Q: The target is a macro domain-containing protein, with this sequence: MIELTRGNLLHANTEAIVNAVNCVGVMGRGIALQFKKAWPDNFKAYALACKNKELTPGVMFIYEIQKETHPRFIVNFPTKRHWRNASCIEDIEAGLITLVDEIKQRNIKSIAIPPLGAGLGGLEWSVVYEKIKSAMEPLADVHVLIYAPIDEVELNKK

The starting minibinder is: GAREQLELVRRVHREFMRRARAEGGLSPDELVWLFNEVLDEENADGENDELHDELNEDAMELDTLEEFEAYLERQERRYRRLAR

Co-folded model of the target and the binder:
């Protein structure tokens, strides 16, 4: 089931939550800064992976929280190559392919997804939404929460 | 308050410049990474989270050690004035 929703993604009661990150290892503004504050160990692991050149568009860094609580997984999804860059739709598309594979491989049953690249990244929300929705539709047994940008609420009426 | 904010800026200024000079030749990205690390360590108790977030965001736009030094000097002057 795919549900379009609003609010604070960090409070989603899902097995996985997606964090929009760059490939160079800084969570300095927007939703990424909130993730750094809430899960500092995820940030440390992500930053080390970036220092080792392990993140590029289409590659996920997935951090498993070692507690029996939700979320169990933080999916650090590259939406920018560098924090000064805009997002590029091809990078979102590549990331979504990998995200689907990771959901299947880890048997993830619920996931919260931010408006990947549509905020600070500068991509059109309607385009990003359709890419996310299309990628997630084949996942029949997964509850997907797609979080709209606050300023794009009117696009959600359909 | 302003005095606590001034003390954080002073600690970050001192420790960041010390580490950056000791390493030498850090790239712009490495300078930002080091600055974030020092700032996280110096605000580990969370007493100055709003200032922490402001300093982190501003640092993302700096490229050279000289720019970081000038920025930190400006922040010290700002908070010294506010703490009077």
């Amino acid at each position: 089931m795919i549900e379009l929703t609003r609010g604070n993604l960090l409070h989603a009661n899902t097995e996985a939550i997606v964090n929009a990150v760059n490939c160079v290892g800084v969570m300095g503004r927007g939703i990424a800064l909130q993730f750094k504050k809430a899960w500092p160990d995820n940030f440390k692991a992500y930053a080390l992976a970036c220092k080792n050149k392990e993140l590029t568009p289409g590659v996920m860094f997935i951090y498993e929280i070692q507690k029996e609580t939700h979320p169990r997984f933080i999916v650090n999804f590259p939406t920018k190559r560098h924090w000064r860059n805009a997002s590029c739709i091809e990078d979102i598309e590549a990331g979504l392919i990998t995200l689907v594979d990771e959901i299947k491989q880890r048997n993830i049953k619920s996931i919260a997804i931010p408006p990947l690249g549509a905020g600070l990244g500068g991509l059109e929300w309607s385009v990003v939404y359709e890419k996310i929705k299309s990628a997630m539709e084949p996942l029949a047994d997964v509850h997907v929460l797609i979080y709209a940008p606050i300023d794009e609420v009117e696009l959600n009426k359909k | 308050g302003a005095r606590e904010q001034l003390e954080l800026v002073r600690r970050v200024h001192r420790e960041f410049m010390r580490r950056a000079r000791a390493e030498g030749g850090l790239s712009p990205d490495e300078l930002v990474w080091l600055f974030n690390e020092v700032l996280d360590e110096e605000n580990a108790d969370g007493e100055n989270d709003e200032l922490h977030d402001e300093l982190n965001e501003d640092a993302m736009e700096l490229d050279t050690l000289e720019e970081f030094e000038a920025y930190l000097e400006r922040q010290e002057r700002r908070y010294r004035r506010l703490a009077r």

A: All structures and outcomes here are computed, so they describe predicted binding rather than measurements.

Q: What do the binder swaps D49K, E57D, M60E and L62V do in the first round?

A: The predicted effect is strongly negative, and no reliable pose emerges. In the template, the best design so far, Met60 on helix 3 nestles among the target's Val26, Gly28, Arg29 and Trp83, while Glu57 rests against target Arg29. Burying a charge at 60 may be costly, and Lys49 could repel target Lys37, but the causes cannot be separated.

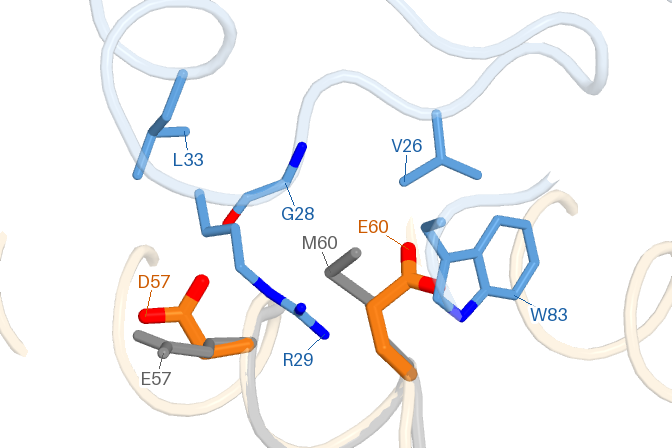
M60E and E57D are overlaid on the template's pose near target Val26, Arg29 and Trp83, with old side chains gray, new ones orange and target residues blue. Only one of the repeated predictions is pictured each time, with dashes for its possible hydrogen bonds; a bond that most other predictions lack is treated as absent in the text.

Q: What about E7A, D49E and N56S?

A: The modelled interface deteriorates, leaving the binder's placement uncertain. In the template, Glu7 on helix 1 has no lasting target contact, and Asp49 and Asn56 only graze the target's Lys37 and Lys36, respectively. Such light contacts do not explain the loss.

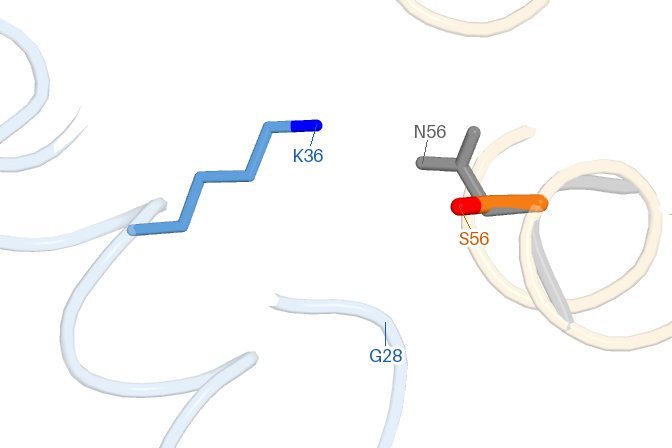
N56S is overlaid on the template's pose beside target Gly28 and Lys36.

Q: And D45P, L51V, N56S and L82K?

A: The predicted effect is sharply negative, with no dependable pose. Of these binder positions, only 56 reaches the target. Proline might constrain the loop at 45, and valine suits helix 3 less well than leucine, so the cause could lie in the binder's own shape.

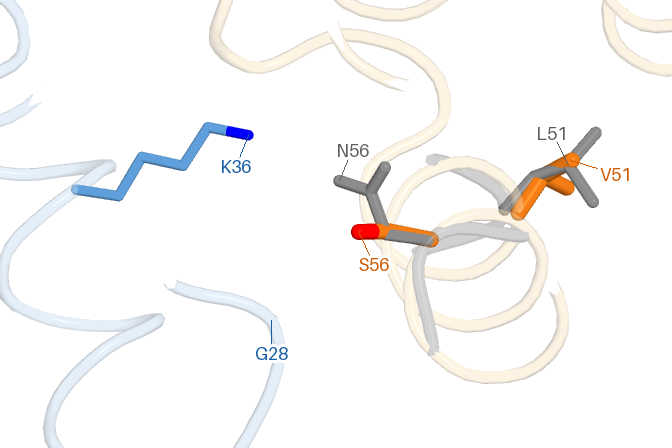
N56S and L51V are overlaid on the template's pose near target Gly28 and Lys36.

Q: How do D29S, D53N and L62P fare?

A: The modelled interface deteriorates badly, and the pose is unresolved. In the template, Asp29 on helix 2 hydrogen-bonds to target His82, Asp53 forms a salt bridge with target Lys37, and the loop residue Leu62 makes a backbone hydrogen bond with target Arg84. Removing the acids and restricting that backbone with proline could each weaken an anchor.

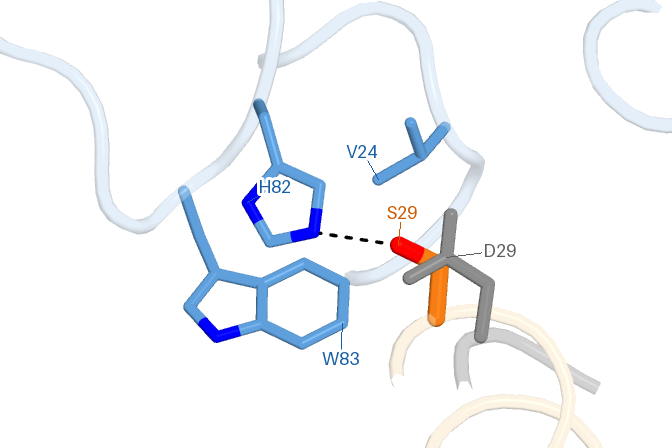
D29S is shown with target Val24, His82 and Trp83.

Q: What follows from V32Q, E57L and D63R?

A: A large negative effect is predicted, without a trustworthy pose. The template's Val32 offers a nonpolar surface to target Trp83, and its Asp63 pairs with target Arg84. Glutamine adds polarity to the former contact, arginine sets like charges together at the latter, and Leu57 removes an acid beside target Arg29. All are plausible costs.

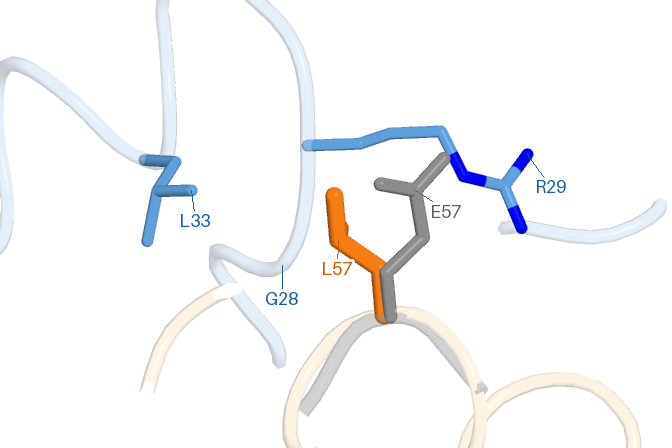
E57L is overlaid on the template's pose near target Gly28, Arg29 and Leu33.

Q: What happens with D29H, V32T and E61Y?

A: The modelled interface deteriorates severely, and the binder finds no convincing position. The template's Asp29 and Val32 both lie against target Trp83, and these swaps alter their shape or polarity. Tyrosine also cannot reproduce Glu61's salt bridge with target Arg29.

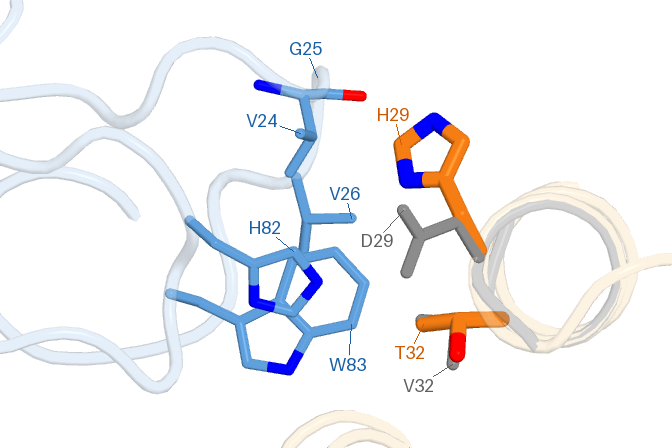
D29H and V32T are overlaid on the template's pose near target Val26, His82 and Trp83.

Q: The next round has N56D, E61D and D63S. What is the result?

A: The predicted effect is negative. Binder Asp56 gains a salt bridge with target Lys36, Asp61 keeps the one with target Arg29, and Glu57 adds a backbone hydrogen bond to that arginine. Ser63, however, only brushes target Arg84. Losing that charge pair may outweigh the gains.

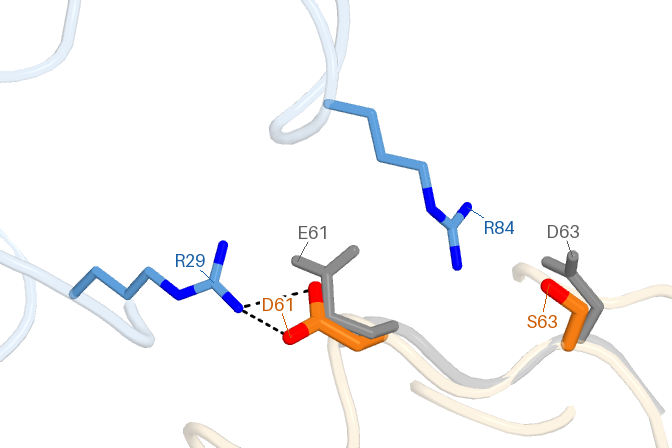
E61D and D63S are shown with target Arg29 and Arg84.

Q: What about N36Q, D45A and L51A?

A: The modelled interface is essentially unchanged in quality. Gln36 on helix 2 skims the target's Val26 and Lys36, as asparagine does, and now Gly28 too. Binder Asn56 picks up a hydrogen bond to target Lys36, while positions 45 and 51 stay clear of the target. The template stays.

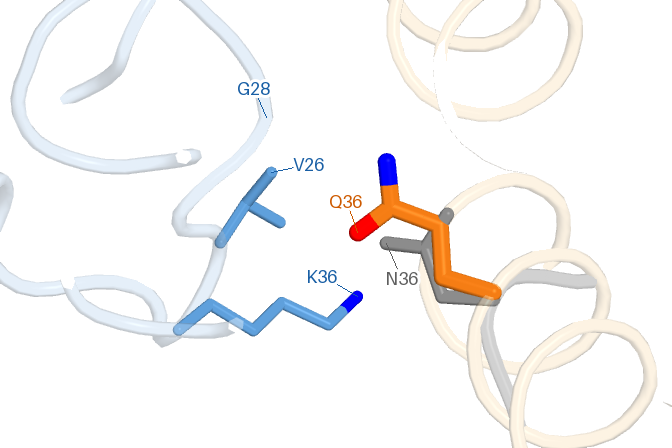
N36Q is shown with target Val26, Gly28 and Lys36.

Q: And N36Q, N56S, L62A and L82K?

A: The modelled interface improves, and this becomes the template. Binder Ser56 hydrogen-bonds to the backbone of target Gly28, where a short polar side chain seems to fit, and Val32 gains contact with target Val26. Ala62 keeps the backbone bond to target Arg84, Gln36 remains a light contact, and Lys82 makes none. N56S also appears in two losing rounds, so it is no guarantee by itself.

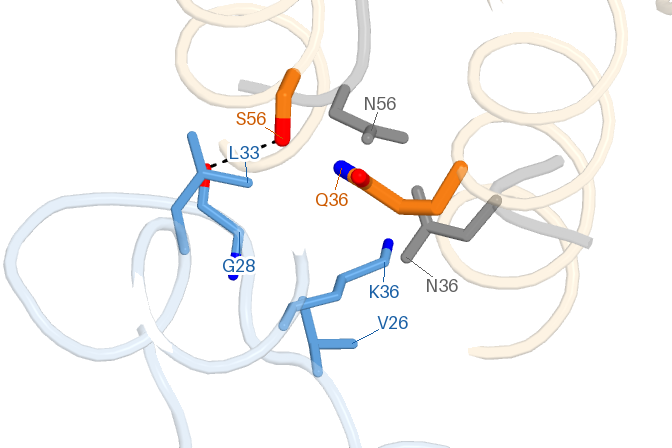
N56S and N36Q are shown with target Val26, Gly28, Leu33 and Lys36.

Q: How do D29I, V32T, M60K and D63W compare with that template?

A: Their predicted effect is heavily negative, with no reliable pose. Isoleucine cannot replace Asp29's hydrogen bond to target His82, nor tryptophan Asp63's salt bridge with target Arg84. Lys60 would bring positive charge beside target Arg29, probably a poor substitute for methionine.

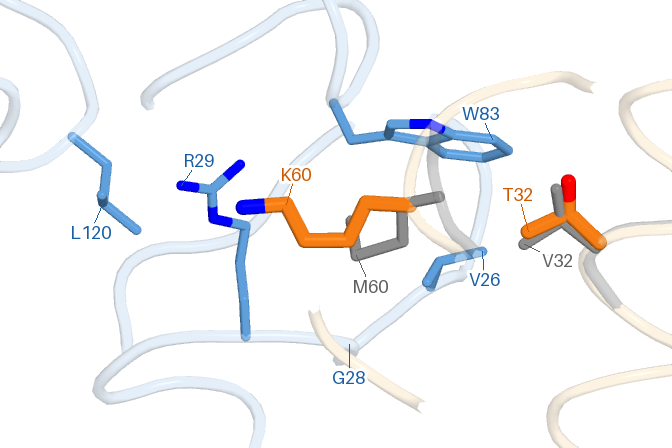
M60K and V32T are overlaid on the template's pose near target Val26, Arg29 and Trp83.

Q: What do W33P, E57H and M60V do?

A: The modelled interface deteriorates greatly, and the placement is again doubtful. The template's Trp33 hydrogen-bonds to the backbone of target Val24, which proline cannot do, and proline may also distort helix 2. His57 gives up the template's charge pairing with target Arg29, and valine probably lacks Met60's reach.

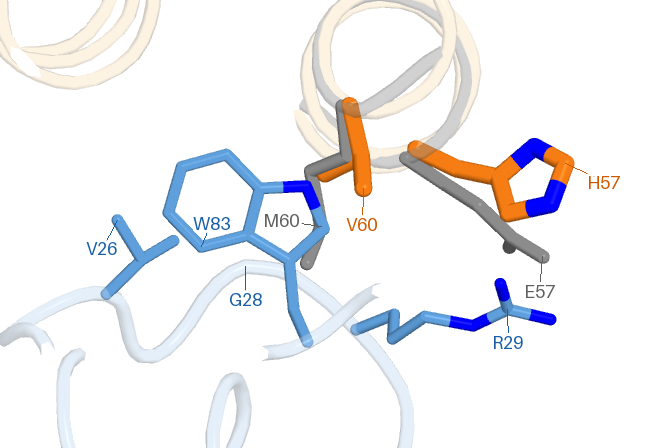
M60V and E57H are overlaid on the template's pose near target Val26, Arg29 and Trp83.

Q: What comes of N43Y, D45A and D49E?

A: The predicted effect is positive, and all three carry forward. The swapped residues hardly explain it: loop positions 43 and 45 have no persistent target contact, and Glu49 still just grazes target Lys37. Elsewhere, binder His52 settles against that lysine and Ser56 against target Leu33, while Trp33 loses contact with target Lys51 and Glu61 loses a backbone bond to target Arg84. Helix 3 may be seated better.

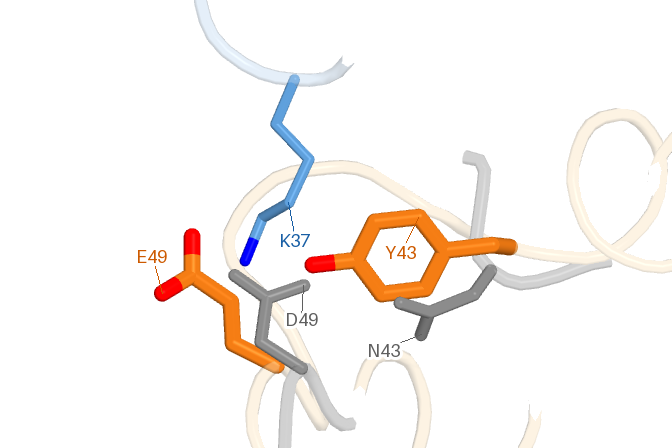
D49E and N43Y are shown with target Lys37.

Q: What about D29N, V32I, E61W and D63Y?

A: A strongly negative effect is predicted, and no pose is dependable. The binder loses the acids facing the target's His82, Arg29 and Arg84 all at once. The aromatic replacements cannot form salt bridges, and Ile32 may crowd the target's Val26 and Trp83.

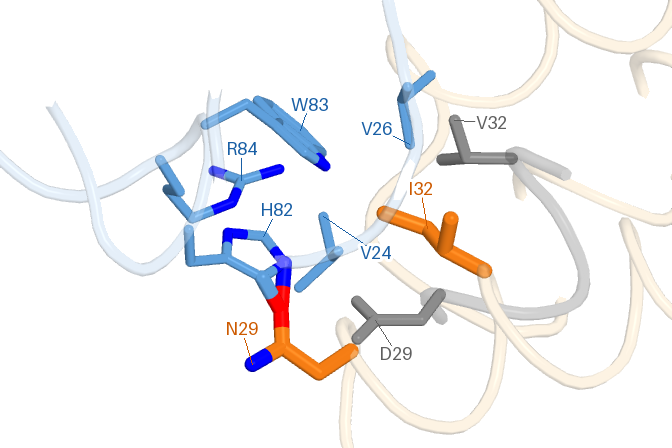
D29N and V32I are shown with target Val24, Val26, His82, Trp83 and Arg84.

Q: And E7A, E54Q and A62L?

A: The modelled interface deteriorates sharply, and the binder adopts a different pose. Its residue 62 loses the backbone bond to target Arg84. Positions 7 and 54 have no stable target contact before or after, so the contacts leave the shift unexplained.

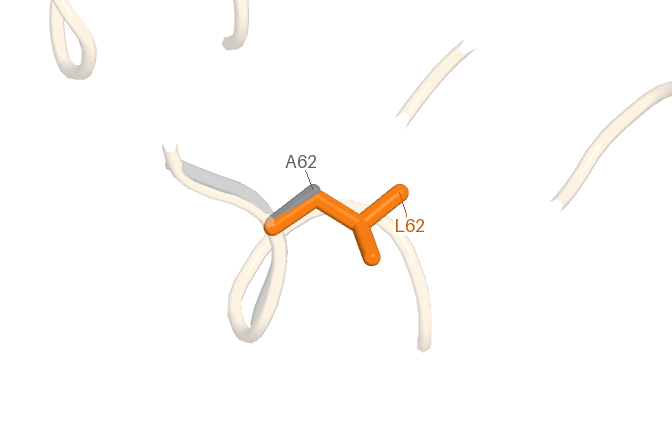
A62L is shown with the old binder overlaid on the new pose and no target residue close enough to draw.

Q: How about L51A, E54Q and A62L?

A: Here the predicted effect is positive, giving a new template. Binder Leu62 keeps the backbone bond to target Arg84, and Tyr43 now leans on target Lys37, although 51 and 54 remain out of contact. This round differs from the previous one only in having L51A instead of E7A. Keeping Glu7, trimming Leu51, or both therefore seems to matter, perhaps through the binder's fold.

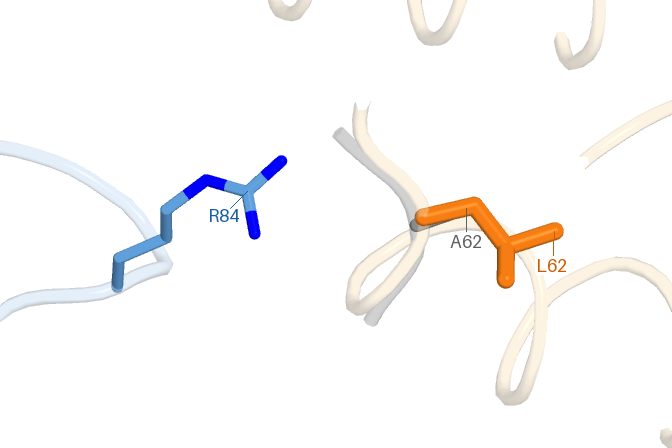
A62L is shown with target Arg84.

Q: What happens with D29N, D40E and D63E?

A: The modelled interface deteriorates markedly, and the pose shifts. Binder Asn29 bonds to target Arg29 instead of His82. Glu40 retains the salt bridge with target Lys36 and reaches the target's Phe43 and Lys51, but Glu63 loses target Arg84. Preserving charge may not suffice when side-chain length changes.

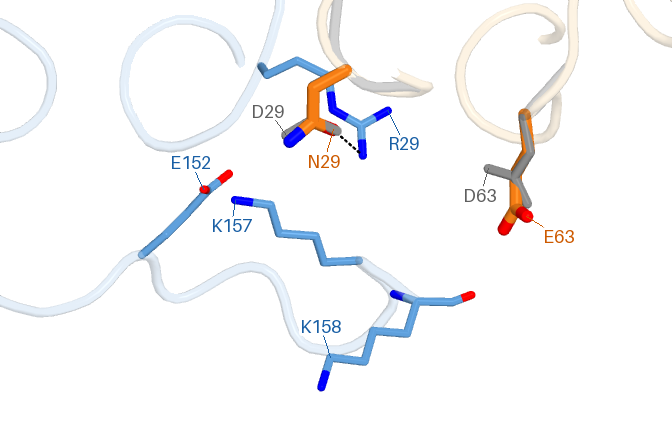
D29N and D63E are shown with the old binder overlaid on the new pose, near target Arg29, Glu152, Lys157 and Lys158.

Q: What do Q36M, E49Q, E57I and M60E do?

A: The predicted effect is negative. Met36 still touches target Val26 but loses glutamine's hydrogen bond to target Lys36. Gln49 reduces what is now a salt bridge with target Lys37 to a hydrogen bond, and binder Tyr43 leaves that lysine. Ile57 contacts the target's Arg29 and Glu152. Glu60 hydrogen-bonds to the backbone of target Gly28 but loses target Val26, so glutamate can be accommodated here, perhaps at a cost in nonpolar packing.

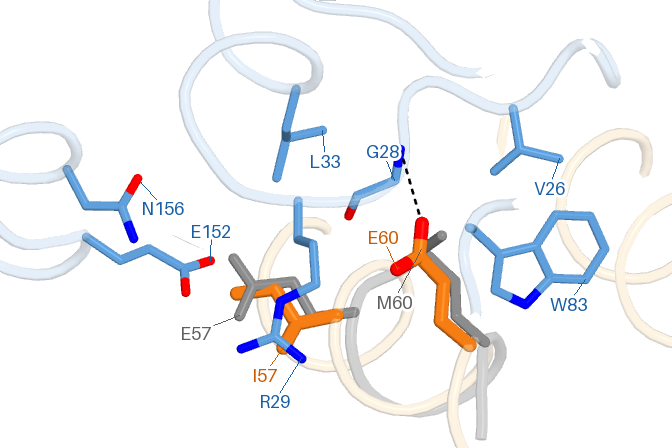
M60E and E57I are shown with target Val26, Gly28, Arg29, Trp83 and Glu152.

Q: Which design is best overall?

A: The template from round 15, whose modelled interface is confident and far better than the starting one. It carries N36Q, N43Y, D45A, D49E, L51A, E54Q, N56S and L82K, with Leu62 restored.

Its sequence is: GAREQLELVRRVHREFMRRARAEGGLSPDELVWLFQEVLDEEYAAGENEEAHDQLSEDAMELDTLEEFEAYLERQERRYRRKAR

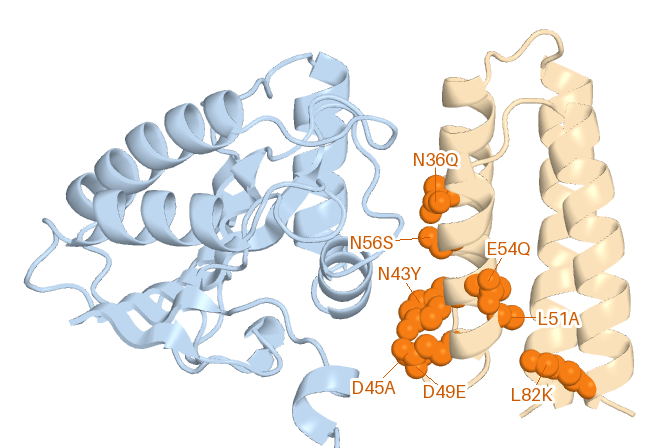
The final complex shows the target in pale blue, the binder in pale orange and side chains that differ from the start as orange spheres.

Q: What does this target want from a binder?

A: The predictions favor acids facing its basic residues: binder Asp40 at target Lys36, Glu49 and Asp53 at Lys37, Glu57 and Glu61 at Arg29, and Asp63 at Arg84. Binder Tyr43 and His52 add rings against target Lys37.

They also favor nonpolar side chains around target Trp83, namely binder Val32 and the long, flexible Met60, which covers target Val26 as well. Hydrogen bonds complete the fit: binder Asp29 to target His82, Gln36 to Lys36, Trp33 to the Val24 backbone and a small Ser56 to the Gly28 backbone. Binder position 62 works through its backbone, with either leucine or alanine.

The predictions disfavor sets of swaps that remove those acids, place positive charge opposite lysine or arginine, replace Asp29, Val32 or Met60, or introduce proline. Every round combines swaps, so no single residue's contribution is established.